User: The target is a ribose/galactose isomerase from Actinomycetota.

Target sequence: MTAGNFKVIFGADDTNECVAAVREYLRANYETTVVDPTSWPELSEMVARGVAAGEYRFGVLMCWTGTGTAMAANKVPGVRAAQAWEPWIATNARLWNDANVLTMSLKRTAPEVALDCLRAFLAVADPDPEELSQIEKVRGR

Starting minibinder: MTREERREEMYKIIKVAAKEMKKLADEKGIDKRQGFKRLNAELYEQFRKEGLIQNVDDLPDFTQLFLELRAEAMQ

Model: All structures and binding effects here are computed predictions, not measurements.

User: What does K37E/Y44W do in the binder?

Model: K37 lies against the target's W96 and forms a salt bridge with its E131, while Y44 rests on its W88. The variant is predicted to bind far more weakly. Both new side chains still reach the tryptophans, but E37 puts a negative charge beside E131. Repulsion is a likely cost, though W44 may contribute.

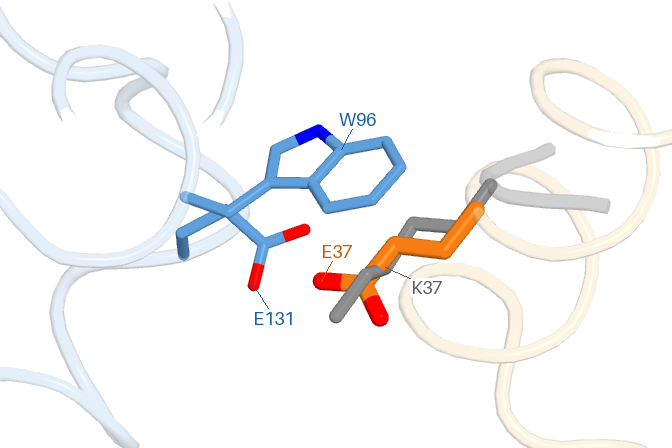
K37E near target W96 and E131, with the old side chain gray, the new one orange and target residues blue. Here and below, any dashes link polar atoms that lie close in one sampled model; the text counts only contacts that most of the models share.

User: And R33Y/Y44K?

Model: R33 pairs with the target's E131 and touches Q134, while Y44 meets W88. Predicted binding is greatly reduced. The variant cannot be placed reliably, so its contacts are unknown; losing both a charge pair and an aromatic ring may explain the drop.

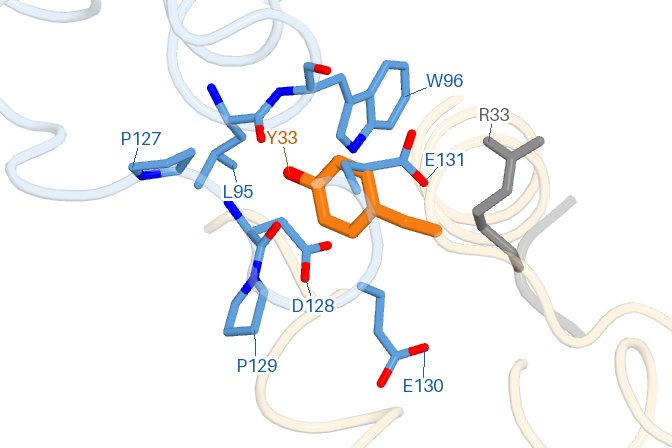
R33Y, overlaid on the earlier pose, with target W96, E130, E131 and their neighbors.

User: What about V56A/L59Y?

Model: V56 sits against the target's P87, D116 and A120, and L59 against P87. This scores below the starting design. Y59 keeps P87, but A56 only grazes D116 and R119, suggesting that alanine is too small here.

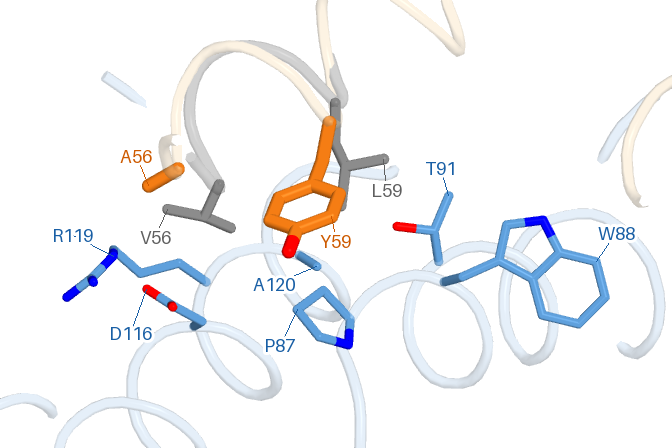
V56A/L59Y with target P87, W88, D116, R119 and A120.

User: How does R48Q/L59A fare?

Model: R48 only brushes the target's E86, while L59 covers P87. The calculation strongly disfavors the pair. No dependable binding arrangement emerges. Lost nonpolar contact at 59 is a plausible cause, but R48Q cannot be excluded.

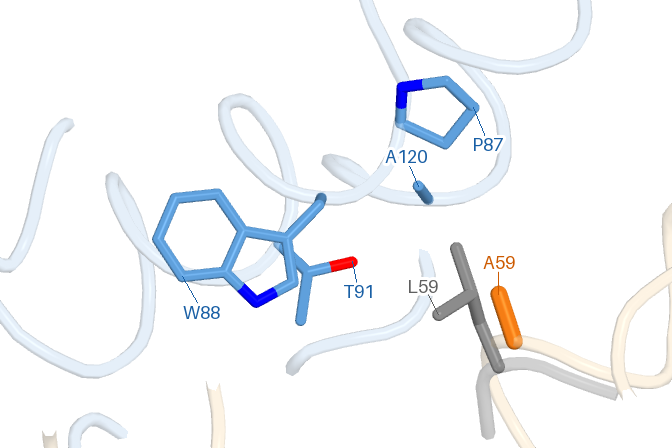
L59A with target P87, W88, T91 and A120.

User: What happens with R70Q?

Model: R70 forms a salt bridge with the target's D128 and lies along E130. The predicted effect is negative. Q70 hardly reaches either, and although binder L67 gains contact with D128, this acidic patch appears to prefer a long, positive side chain.

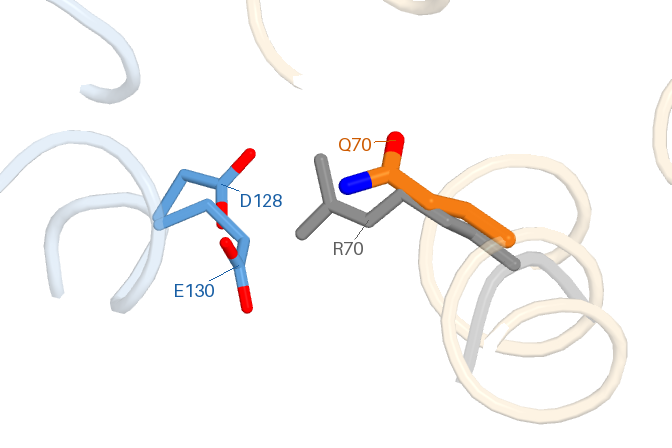
R70Q with target D128 and E130.

User: And R33S/T63I?

Model: R33 engages the target's E131 and Q134, and T63 touches L95. The variant is predicted to bind more weakly. S33 hydrogen-bonds to E131, and I63 contacts both T91 and L95. The lost salt bridge may outweigh that added contact, though neither change is isolated.

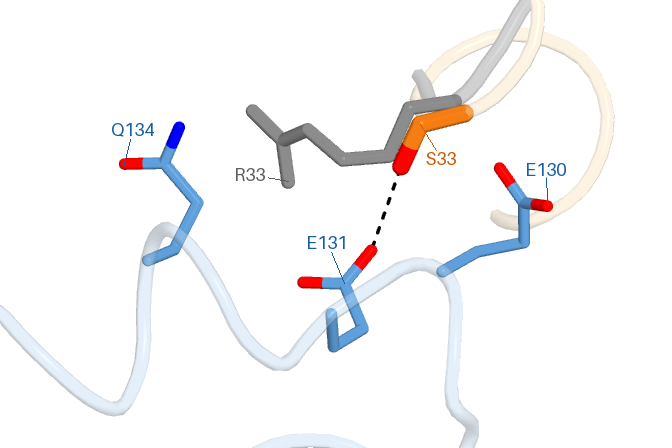
R33S with target E130, E131 and Q134.

User: What about R33E/A71K?

Model: R33 pairs with the target's E131, while A71 has no lasting target contact. Predicted binding is reduced. K71 also stays clear of the target, and E33 sits beside E131, so like charges are the likelier explanation.

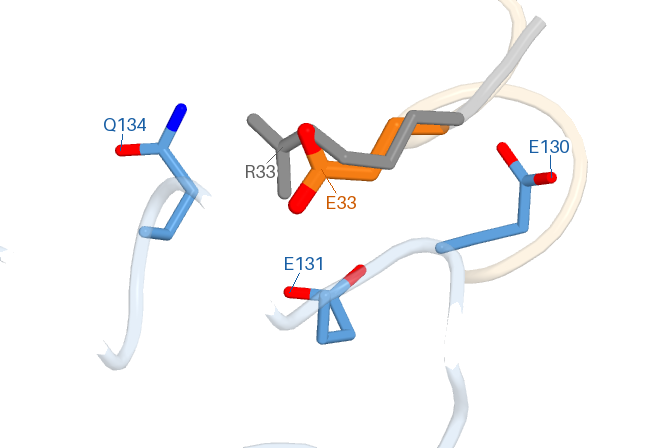
R33E with target E130, E131 and Q134.

User: What does M21F/L69G do?

Model: Neither M21, in the binder's first helix, nor L69, in its third, consistently touches the target. The variant scores above the starting design and becomes the best design so far. The new residues also stay off the target, though binder D57 gains a salt bridge with target R119. Any effect is presumably indirect, and the contacts do not show which change matters.

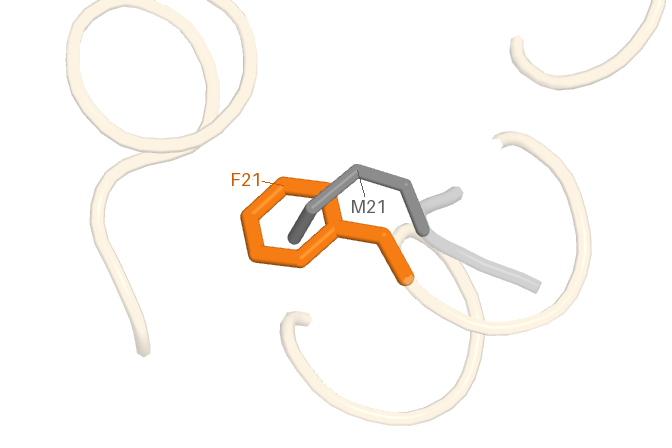
M21F, with no target residue close enough to draw.

User: And P60L on that design?

Model: P60, in the third helix, only skims the target's A123. The variant is predicted to bind more tightly, so L60 is kept. Leucine settles against A123 and binder L59 now reaches target W88, although T63 loses its close contact with L95. The larger nonpolar side chain probably fills the space better, and removing proline may steady the helix.

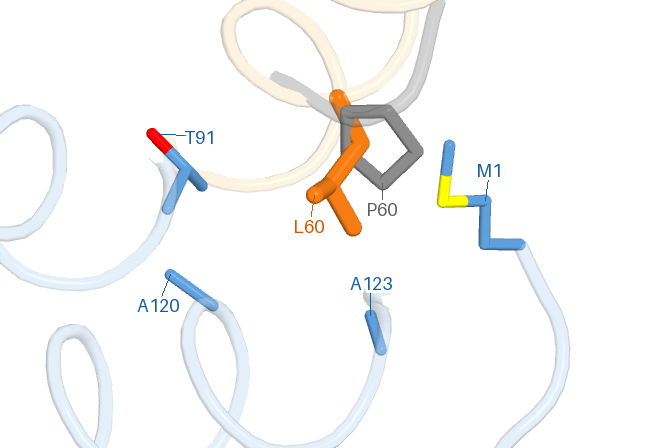
P60L with target M1, T91, A120 and A123.

User: How about A41L?

Model: A41 rests against the target's W88. Predicted binding is essentially unchanged, and alanine stays. L41 touches the same ring and binder T63 regains target L95, but the extra bulk seems to offer no net benefit.

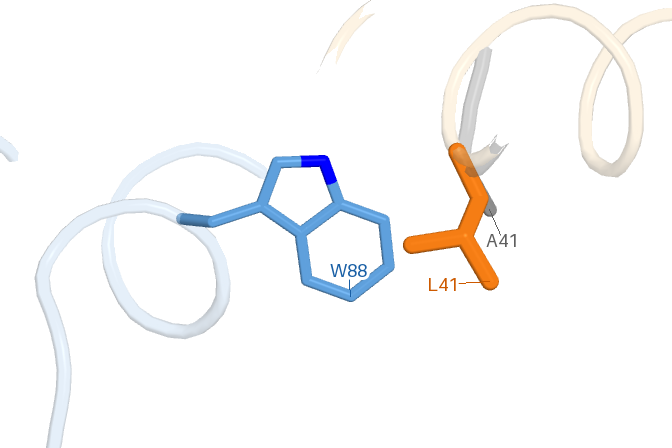
A41L with target W88.

User: What happens with K37G/Y44R?

Model: K37 contacts the target's W96 and E131, and Y44 its W88. This scores far below the best design so far. R44 keeps W88 and adds a salt bridge to E86, but G37 loses E131 and scarcely meets W96. The new bridge apparently cannot make up for the missing lysine and tyrosine, and glycine may loosen the helix.

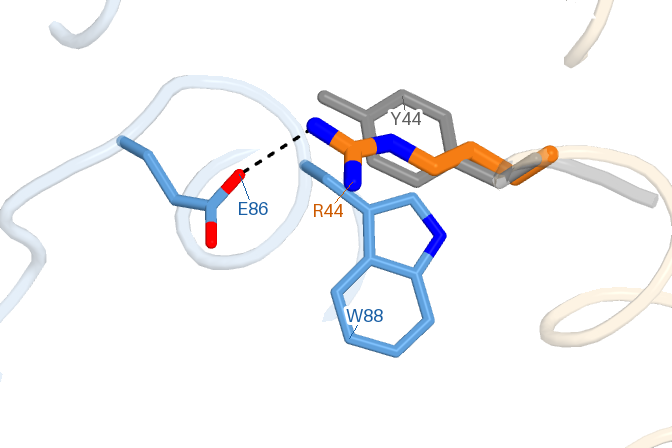
Y44R with target E86 and W88.

User: And L67F/R70S?

Model: L67 lightly touches the target's L95 and D128, while R70 engages D128 and E130. The predicted effect is strongly negative. F67 meets P129, and S70 has no lasting target contact. Losing the salt bridge probably hurts, as with R70Q, and phenylalanine may add to the cost.

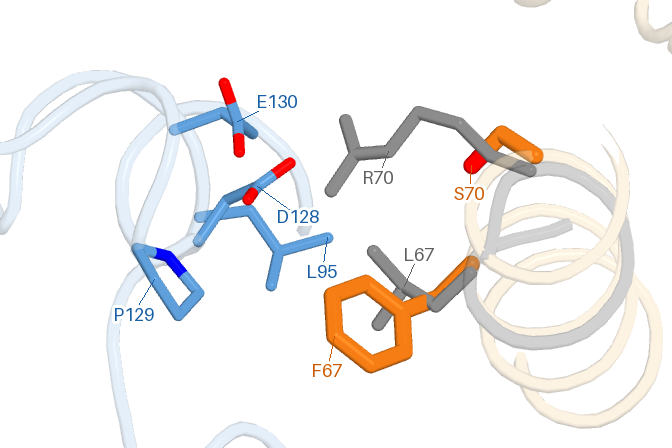
L67F/R70S with target L95, D128, P129 and E130.

User: What about R33K/L60K?

Model: R33 pairs with the target's E131, and L60 lies on A123. The calculation disfavors this variant. K60 still reaches A123, but K33 only brushes E130 and S133, and binder D57 loses its bridge to target R119. Either change could be responsible.

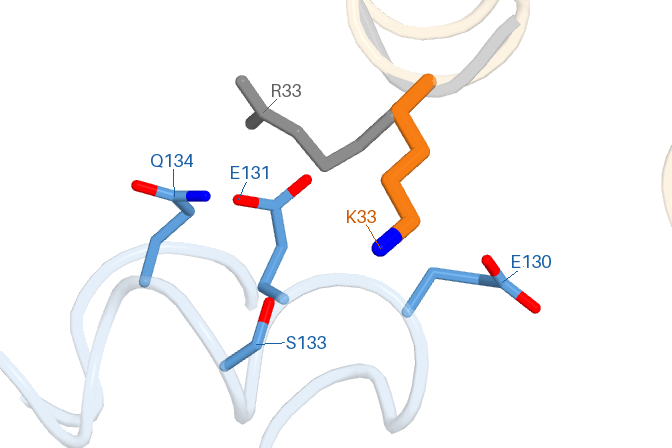
R33K with target E130, E131, S133 and Q134.

User: How does N40V fare?

Model: N40 hydrogen-bonds to the target's W88 and touches W96. Predicted binding is reduced. V40 keeps W96, but its side chain cannot hydrogen-bond, and binder A41 loses contact with W88. The asparagine probably helps position this helix against the tryptophans.

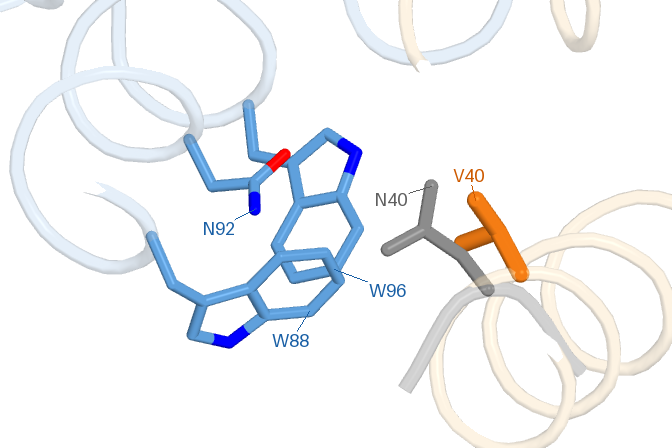
N40V with target W88, N92 and W96.

User: And R33K alone?

Model: R33 has its salt bridge to the target's E131 and its contact with Q134. The variant scores below the best design so far. K33 instead hydrogen-bonds to S133 and the backbone of E130. Positive charge alone seems insufficient; arginine's reach and broad charged tip probably suit E131 better.

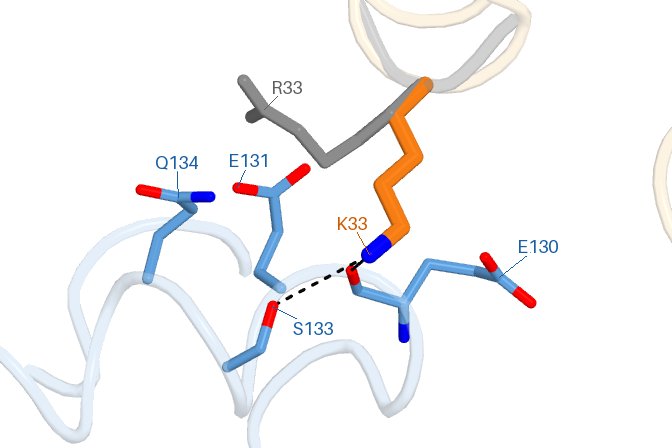
R33K with target E130, E131, S133 and Q134.

User: What does T63S/L67M do?

Model: T63 now only grazes the target's T91 and L95, and L67 its L95 and D128. Predicted binding is improved, and both changes are carried forward. S63 remains peripheral, while M67 lies against L95 and D128. Flexible methionine may fit this surface better, though serine's share is unknown.

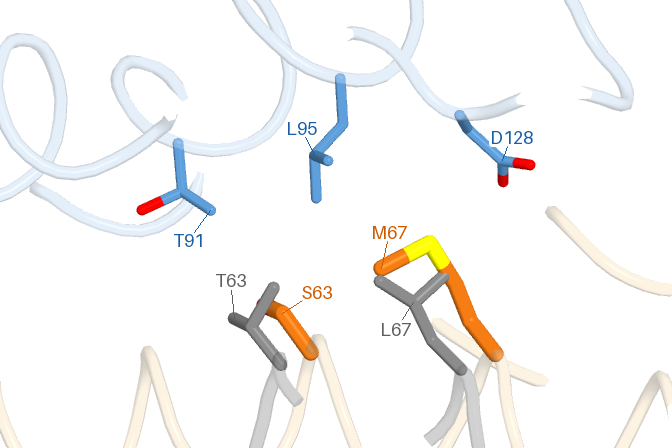
T63S/L67M with target T91, L95 and D128.

User: And L60Y/M67V?

Model: L60 contacts the target's A123, and M67 its L95 and D128. The variant is predicted to bind more weakly. Y60 keeps A123, but V67 loses L95 and hardly reaches D128. Valine is probably too short, though tyrosine could also cost something.

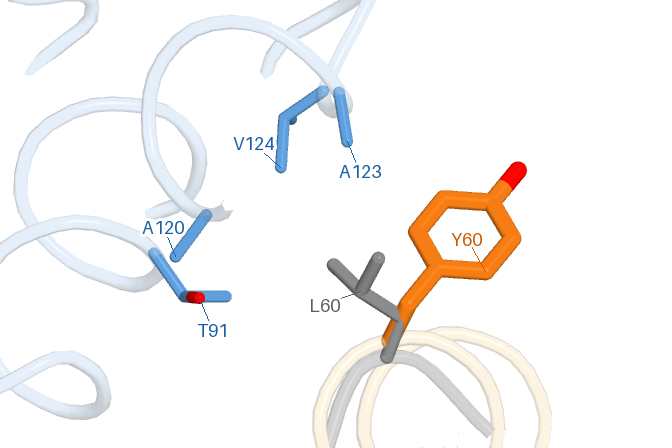
L60Y with target T91, A120, A123 and V124.

User: Which design is best overall, and what does this target want?

Model: The best carries M21F/P60L/T63S/L67M/L69G. It scores far above the starting design, with a confidently predicted interface.

Final sequence: MTREERREEMYKIIKVAAKEFKKLADEKGIDKRQGFKRLNAELYEQFRKEGLIQNVDDLLDFSQLFMEGRAEAMQ

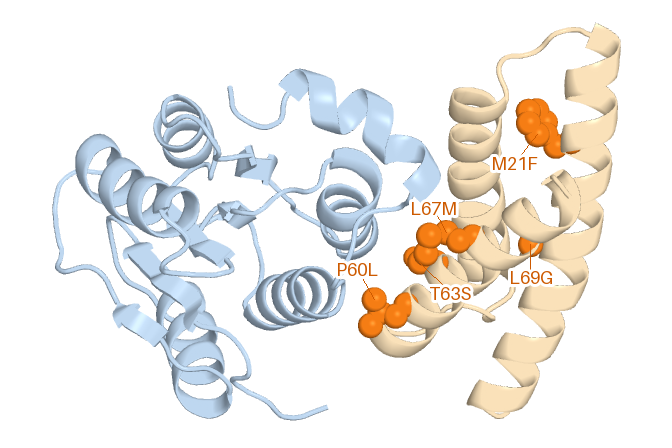
The final complex, with the target pale blue, the binder pale orange and side chains that differ from the start as orange spheres.

The predictions favor positive side chains facing the target's acidic residues: binder R33 and K37 at E131, and R70 at D128 and E130. Arginine does better than lysine at 33 and better than glutamine at 70.

At the target's W88 and W96, they favor a hydrogen-bonding N40, with A41 sufficient beside it. Y44 also rests on W88, though it is never changed alone.

Along the binder's third helix, they favor nonpolar side chains large enough to reach the target: V56 at D116 and A120, L59 at P87 and W88, L60 at A123, and M67 at L95 and D128. Of these, only L60 is supported by a single change.

The calculation disfavors variants that put negative charge near target E131, remove the salt bridges at 33, 37 or 70, drop the hydrogen bond at 40, or shorten the side chains at 56, 59 or 67.